A glutamine just short of the target's C-terminus stood out in this binding site, its amide able both to donate and to accept hydrogen bonds. The target was a secreted protein from an unclassified Nocardioides, possibly only one domain of it, and the binder was a nanobody. All structures and binding effects here came from model predictions, and experiments might show otherwise.

Target sequence: MKKRLAVVVACCCISLTGCGDDEPAKSGEKPSQTVEPTLTHDEVIKQGDAICAASNEKIDAANDNFINPDEPTEAEFRVAVSDVVIPELTDQIKDLRALKVPADDAATITGMLDAIEEDLAVLERDPLALLQDTTFARANTIAQEYGFLVCGQA

Starting nanobody: QVQLVESGGGSVQAGGSLRLSCAASGTISDLNVVGWFRQAPGKEREGVAALRVKSLRTYYADSVKGRFTVSLDNAKNTVYLQMNSLKPEDTALYYCAATLGFPLIPFEPSKYFYWGQGTQVTVSA

Predicted structure:
């Protein structure tokens, strides 16, 4: 049980309040912030790569649903992209956008995530585009230059 | 950065065996998929075998099923390809490749971001 003694001790100095000019404590008001701390560049990489690795594990598990896992049919592949790849990468983007990135890094991270979203829209129209060398290439380049390992290998 | 070094290639008569090794410079348990690819002269590079590092799930091209086995030794930071009942058509430059990504088809080379330099396997009739 905490006592309020610490508060009383602080008030001891203001026991002489009651006269004197009002310092306008009004303009001040620094909002109390209880937000999570901003991550460092290296923490963004570590946490981001962990997010991407978790998505990759779920996507890898979709391969186990193919009748012949090393040679899925086109229909099986299309379903895996639509039902697993796209939803998992959509959740991945959401989690990556929630990271408290440094201000200097924000444009780069946003640009990377926007590039992923553009390619997800392509996959929604044509799931076989996942097999193209160009799919996620721009996002991968941004991610690799930033320092991601896992997220840069979509 | 991961570096991959293949070894164990050589010449063998048909019906013989070889074991290829792929040693990783980083921690191999940090990789997601390791694959073996091969390229014969005048042919396109093709997938041979792959292993998902965490689940130990393995994949084989139809041409090598029942003859080749891929395995992982975490303590030695190495992936192996045991090649049995070798045929002249197995003659190729064999590459180890790896990725941290998600190759939904394990033999898609564009999804592999680390590549070794290759080791030659030659199978004479």
């Amino acid at each position: 049980m905490k006592k309020r003694l610490a508060v009383v001790v602080a008030c001891c100095c203001i026991s002489l309040t009651g006269c004197g000019d009002d310092e306008p404590a009004k303009s001040g008001e620094k909002p109390s912030q209880t937000v999570e701390p901003t991550l460092t560049h290296d923490e963004v990489i570590k946490q981001g790569d962990a997010i991407c690795a978790a998505s990759n594990e779920k996507i890898d598990a979709a391969n186990d649903n193919f009748i012949n896992p090393d040679e899925p049919t086109e229909a099986e592949f299309r379903v895996a992209v639509s039902d697993v790849v796209i939803p998992e990468l959509t959740d991945q983007i959401k989690d990556l956008r929630a990271l408290k990135v440094p201000a200097d890094d924000a444009a780069t991270i946003t640009g990377m995530l926007d590039a992923i979203e553009e390619d997800l829209a392509v996959l929604e129209r044509d799931p076989l585009a996942l097999l193209q060398d160009t799919t996620f290439a721009r996002a991968n380049t941004i991610a690799q230059e930033y320092g991601f390992l896992v997220c840069g290998q979509a | 950065q991961v570096q991959l070094v293949e070894s164990g290639g050589g010449s063998v008569q048909a019906g013989g065996s070889l074991r290829l090794s792929c040693a990783a410079s980083g921690t191999i348990s940090d990789l997601n998929v390791v694959g073996w690819f091969r390229q014969a002269p005048g042919k396109e590079r093709e997938g041979v075998a792959a292993l998902r590092v965490k689940s130990l799930r393995t994949y084989y091209a139809d041409s090598v099923k029942g003859r080749f086995t891929v395995s992982l030794d975490n303590a030695k930071n190495t992936v192996y390809l045991q090649m049995n009942s070798l045929k002249p058509e197995d003659t190729a430059l064999y590459y180890c490749a790896a990725t941290l990504g998600f190759p939904l088809i394990p033999f898609e080379p564009s999804k592999y971001f680390y590549w070794g330099q290759g080791t030659q396997v030659t199978v004479s009739a």

Numbering ran sequentially along each chain, with no antibody scheme. The glutamine was Gln153, and the nanobody's CDR3 met it with Thr99, Leu100, Phe113 and Tyr114. The same loop laid Phe102, Leu104 and Ile105 against largely hydrophobic target surface, while Arg52 and Arg57 of CDR2 faced target aspartates. Each design made paired changes to the parent sequence, meaning the best nanobody up to that point.

The first design, R52L with F102S, was predicted to bind far worse. Arg52 had formed a salt bridge with target Asp60, and Phe102 had rested against target Asn56, Ile59, Leu89 and Ala154. Leucine has no charge and serine little nonpolar surface, so either loss could explain why no reliable pose emerged.

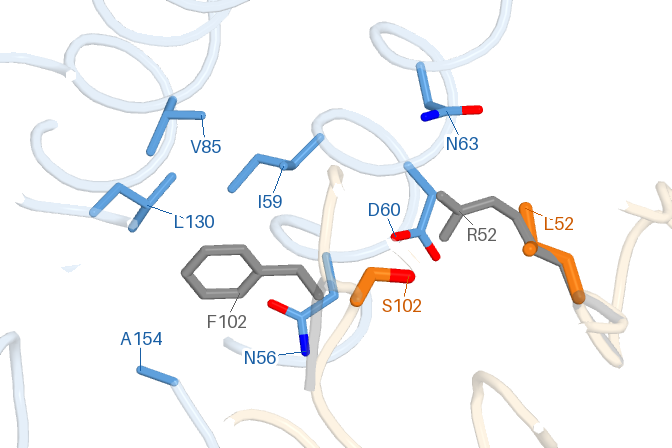
F102S and R52L overlaid on the parent pose near target Ile59 and Asp60, with old side chains gray, new ones orange and target residues blue. Each close-up shows one of several predicted models, with close polar atoms joined by dashes; only those that persist from model to model count as bonds in the text.

L100Q with E108D, both in CDR3, greatly reduced predicted binding. Leu100 had covered target Leu149 and Val150, a greasy patch that probably suited glutamine poorly. Glu108 had sat near the like-charged target Asp133, and aspartate kept that charge. The new contacts could not be determined.

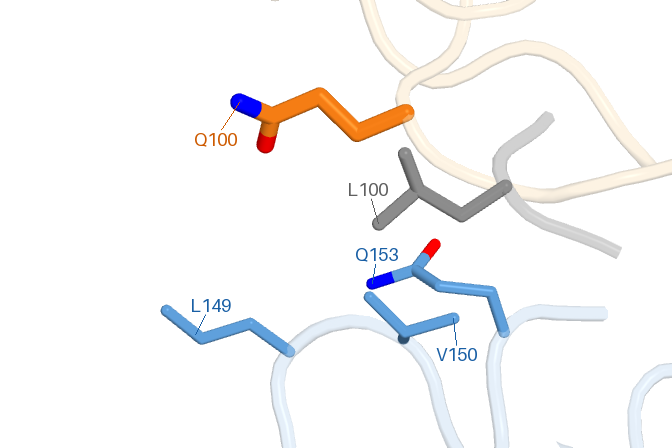
L100Q beside target Leu149, Val150 and Gln153.

R57I with Y114L was predicted to be strongly deleterious, leaving the complex unresolved. Arg57 had paired with target Asp64, while Tyr114 had both hydrogen-bonded to Gln153 and leaned on it. Neither aliphatic replacement could supply those polar interactions.

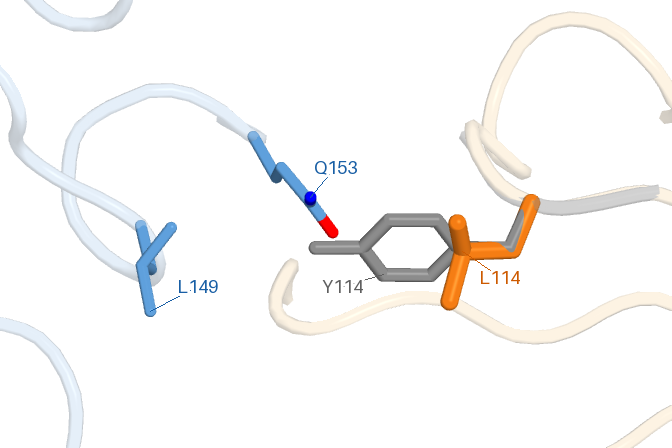
Y114L on the parent pose, with target Leu149 and Gln153.

Y59L with L100P was also predicted to bind much worse, with no dependable placement. Tyr59 in CDR2 had hydrogen-bonded to target Asn63 and touched Pro69. Leu100 had made backbone hydrogen bonds to target Asn56 and Gln153, and proline, which lacks an amide hydrogen and restricts the backbone, may have disturbed them.

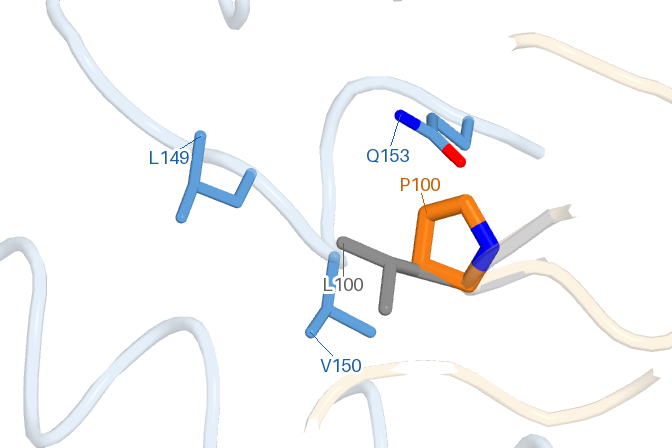
L100P on the parent pose, with target Leu149, Val150 and Gln153.

With Y59L and Y114I, predicted binding fell sharply. Leu59 lay against target Asp70 instead of Asn63 and Pro69, and Ile114 only grazed Gln153. The nanobody shifted, so that Phe102 left target Ile59 and Leu104 lost its hold on Asn63. One or both tyrosines had apparently helped to position CDR3.

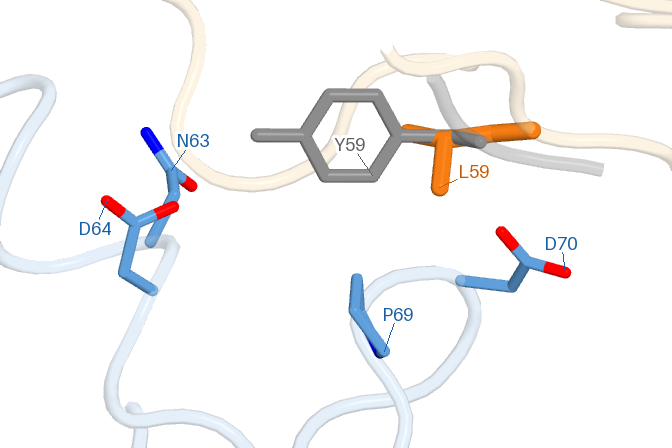
Y59L among target Asn63, Asp64, Pro69 and Asp70.

F107S with F113W was predicted to bind far worse. In CDR3, Phe107 had lain against target Asp70 and Phe113 against Gln153. Serine removed surface and tryptophan added bulk, but without a trustworthy structure the cause remained open.

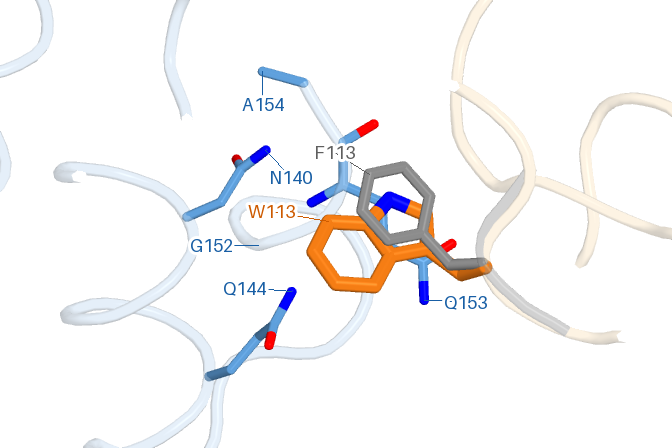
F113W on the parent pose, near target Asn140, Gln144 and Gln153.

Predicted binding was greatly reduced by I105S with F107M, and the pose was uncertain. Ile105 had nestled against target Pro72 and Phe77, nonpolar rings that a small hydroxyl side chain would cover poorly. Methionine also replaced a rigid ring beside Asp70 with a flexible chain.

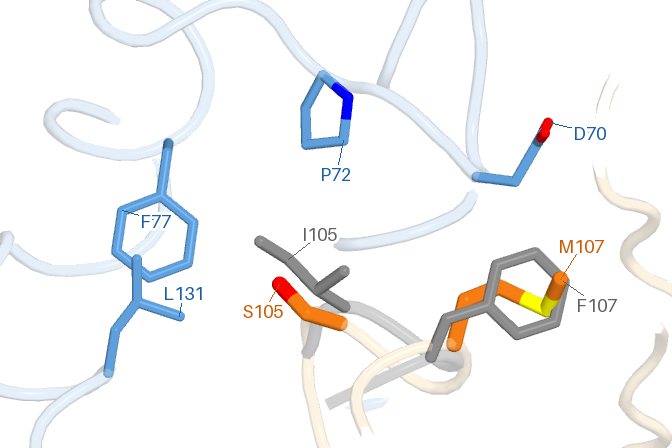
I105S and F107M on the parent pose, with target Asp70, Pro72 and Phe77.

P106G with F113L was predicted to be highly deleterious. Pro106 had only brushed the target, glycine made no lasting contact, and Leu113 still met Gln153. Yet the nanobody moved, bringing Arg57 onto target Pro69 and taking Leu104's packing off Asn63. The proline may have mattered by holding CDR3 in shape.

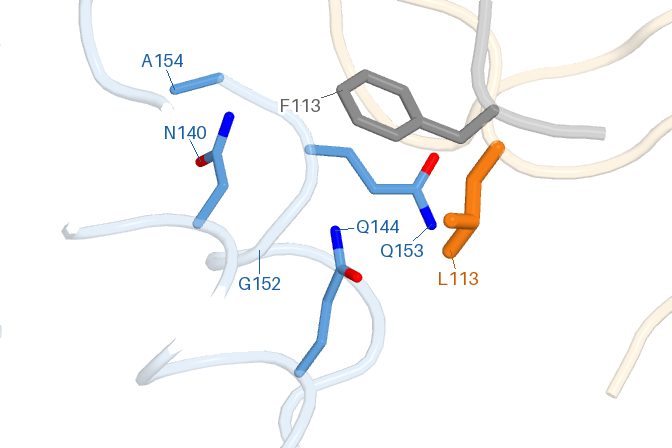
F113L near target Asn140, Gln144 and Gln153.

The design carrying R57H and Y114P was predicted to bind much worse and could not be placed reliably. Histidine, short and mostly neutral, was probably a poor partner for target Asp64, and proline could not reproduce the tyrosine's hydrogen bond to Gln153.

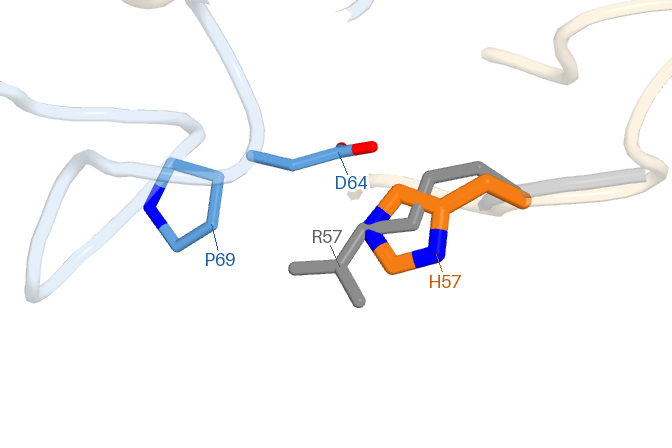
R57H on the parent pose, with target Asp64 and Pro69.

T99S with S110D, both in CDR3, cut predicted binding severely and gave no clear pose. Thr99 had hydrogen-bonded to Gln153, and serine kept a hydroxyl. Ser110 had hydrogen-bonded to target Asp133, so aspartate there may have turned attraction into repulsion.

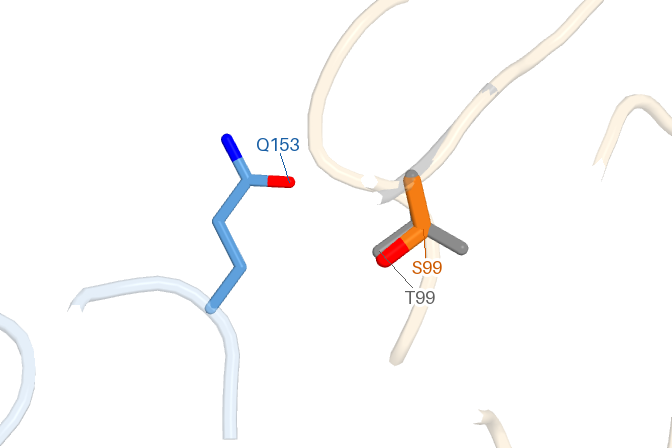
T99S on the parent pose, with target Gln153.

R57K with L100Y was predicted to bind better and became the parent sequence. Lys57 preserved the salt bridge to target Asp64. Tyr100 kept the backbone hydrogen bonds and the packing on target Leu149, Val150 and Gln153, perhaps covering them more fully with its ring. Framework Asp62 also no longer sat close to target Asp70. The contacts changed too little to explain the gain firmly or assign it to either change.

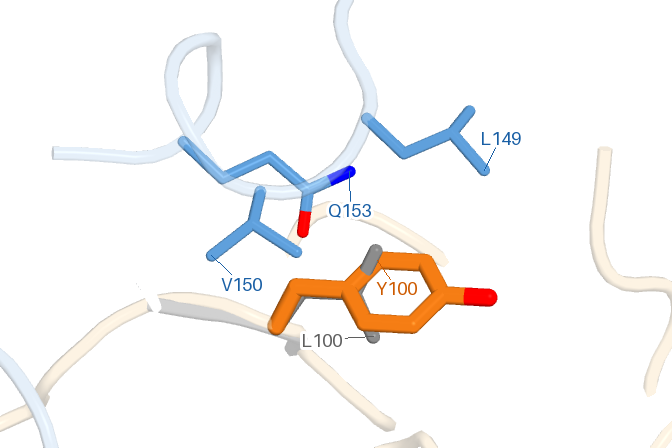
L100Y against target Leu149, Val150 and Gln153.

On this parent, G101S with L104R was predicted to be strongly deleterious, with no settled pose. Gly101 had just skirted target Asn56 and Gln153. Leu104 had fitted against target Asn63, Phe66 and Phe77, where burying an arginine's charge would probably be costly.

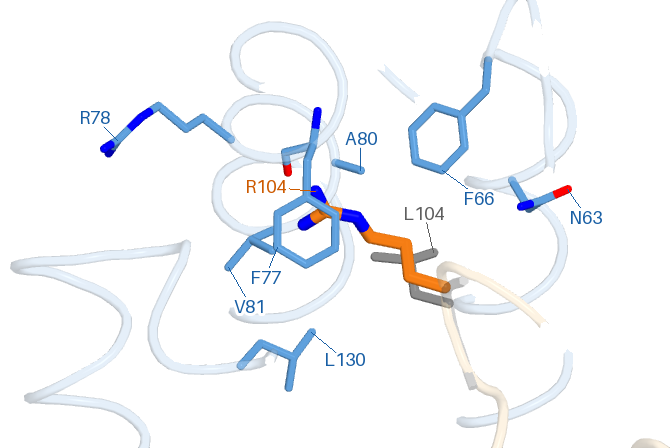
L104R on the parent pose, among target Asn63, Phe66 and Phe77.

Predicted binding dropped steeply with Y100R and F107N, and the complex was poorly defined. Arginine brought charge to the position facing target Leu149 and Val150, while asparagine offered less surface beside Asp70. Both changes gave up aromatic packing.

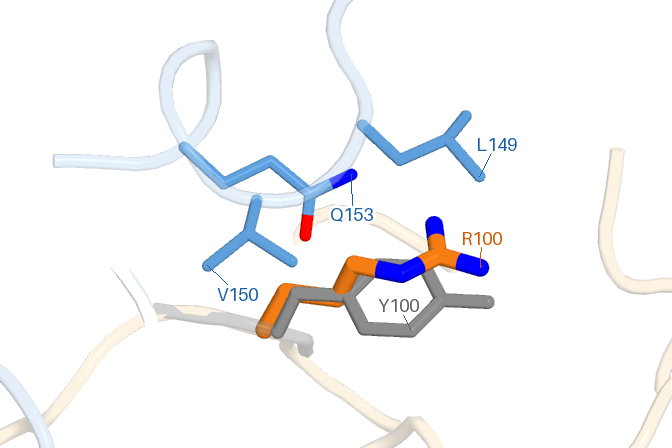
Y100R on the parent pose, with target Leu149, Val150 and Gln153.

K57Q with L104F was predicted to bind far worse, again without a credible placement. Glutamine could not form the salt bridge to target Asp64. Phenylalanine stayed hydrophobic, but its flat ring may have fitted badly between target Phe66 and Phe77.

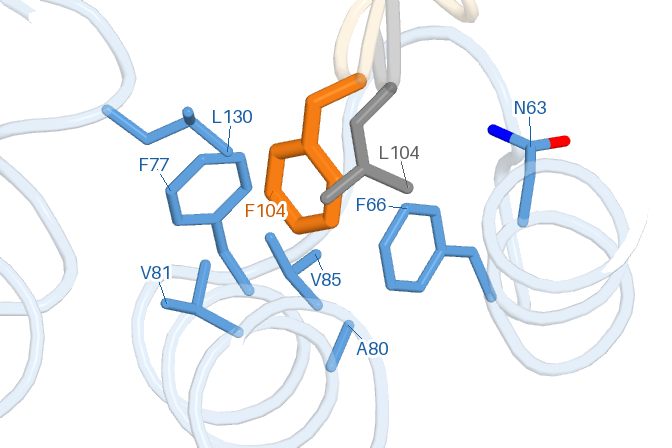
L104F on the parent pose, among target Phe66, Phe77 and Val81.

Y59R with Y114T reduced predicted binding. Arg59 kept the hydrogen bond to target Asn63 and the contact with Pro69, and both it and Arg52 gained salt bridges to Asp64. However, Thr114 scarcely reached Gln153, and Leu104 stopped packing against Asn63. The extra charge pairing apparently did not make up for these losses.

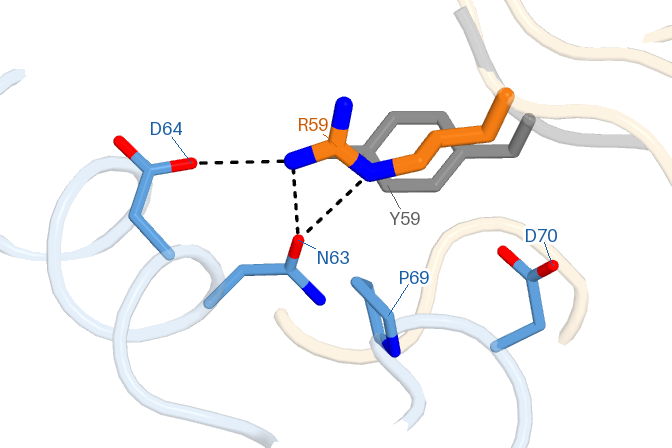
Y59R with target Asn63, Asp64, Pro69 and Asp70.

F102Y with L104Y was predicted to be severely deleterious, and its contacts were uncertain. Phe102 had been surrounded by target Ile59, Val85, Leu89 and Leu130, with Leu104 against the nearby phenylalanines. Each tyrosine added bulk and a hydroxyl that may have found no partner.

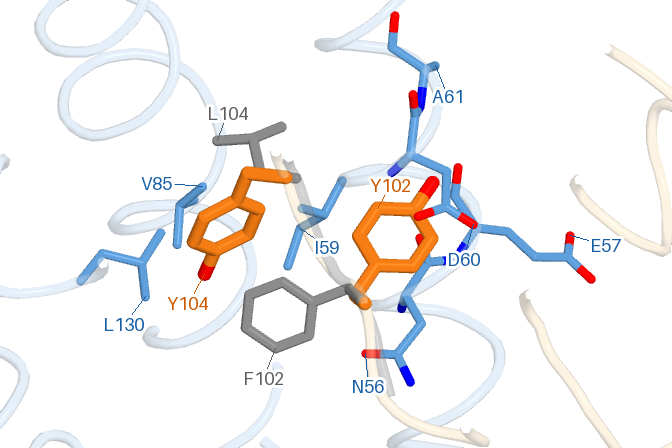
L104Y and F102Y on the parent pose, near target Ile59, Val85 and Leu130.

L104S with F113L was predicted to bind much worse and yielded no convincing pose. Serine probably left the space beside target Phe66 and Phe77 unfilled. Leu113, which removed the ring beside Gln153, had appeared in an earlier unfavorable pair and might share the blame.

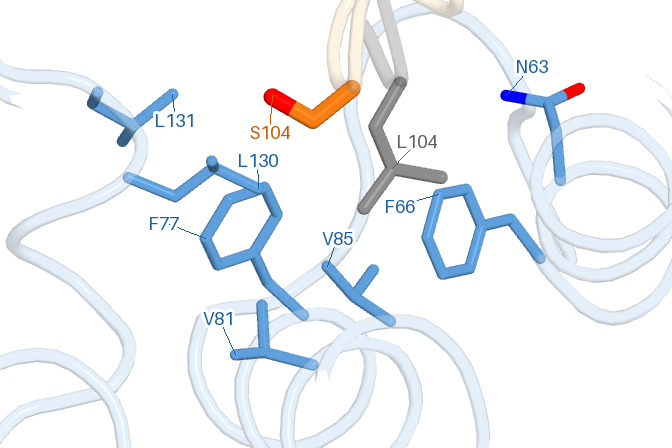
L104S on the parent pose, among target Phe66, Phe77 and Leu130.

With P103V and F107L, predicted binding was improved, and both changes were kept. Pro103 had made no persistent contact, whereas Val103 formed a backbone hydrogen bond to target Asp60, plausibly through the amide hydrogen that proline lacks. Leu107 still rested on target Asp70, which now also took a backbone hydrogen bond from framework Tyr60 and regained a salt bridge with Lys65. Leu104 reached target Ala80, although Tyr59 let go of Asn63. Neither change was tested alone.

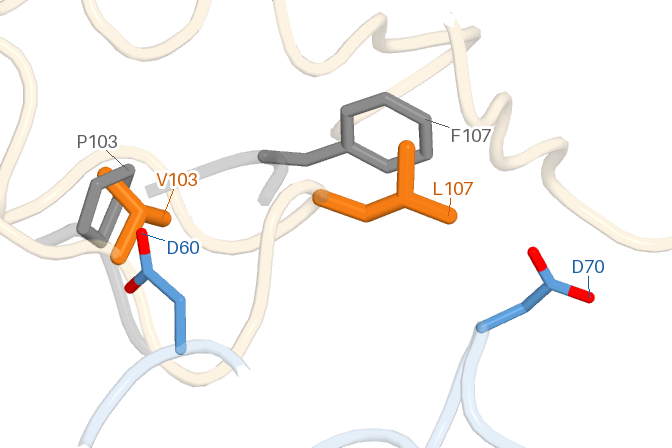
F107L and P103V with target Asp60 and Asp70.

The best design overall thus carried R57K, L100Y, P103V and F107L. It was predicted to bind far better than the starting nanobody, with a confidently modelled interface.

Final nanobody: QVQLVESGGGSVQAGGSLRLSCAASGTISDLNVVGWFRQAPGKEREGVAALRVKSLKTYYADSVKGRFTVSLDNAKNTVYLQMNSLKPEDTALYYCAATYGFVLIPLEPSKYFYWGQGTQVTVSA

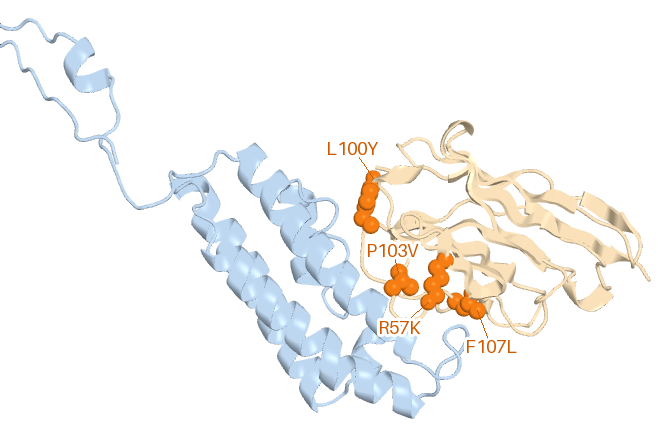
The whole final complex, with the target pale blue, the nanobody pale orange and side chains that differ from the start as orange spheres.

Because changes always came in pairs, the preferences at individual positions remained inferences. The predictions favored a hydrophobic CDR3 core, with phenylalanine at 102 against target Ile59, Val85 and Leu89, leucine at 104 against Phe66 and Phe77, and isoleucine at 105 against Pro72. They also favored a broad ring at 100 over target Leu149 and Val150, leucine at 107 beside Asp70, and Thr99, Phe113 and Tyr114 around Gln153. Tyr59 remained against target Pro69, and the target's aspartates suited positive residues at 52, 57 and 65, along with a backbone free to hydrogen-bond at 103.

The predictions argued against small polar or charged side chains on the hydrophobic patches, against rings at 104, and against removing the charge at 52 or 57. They likewise disfavored acid at 110, proline at 100, glycine at 106 and the loss of either ring beside Gln153.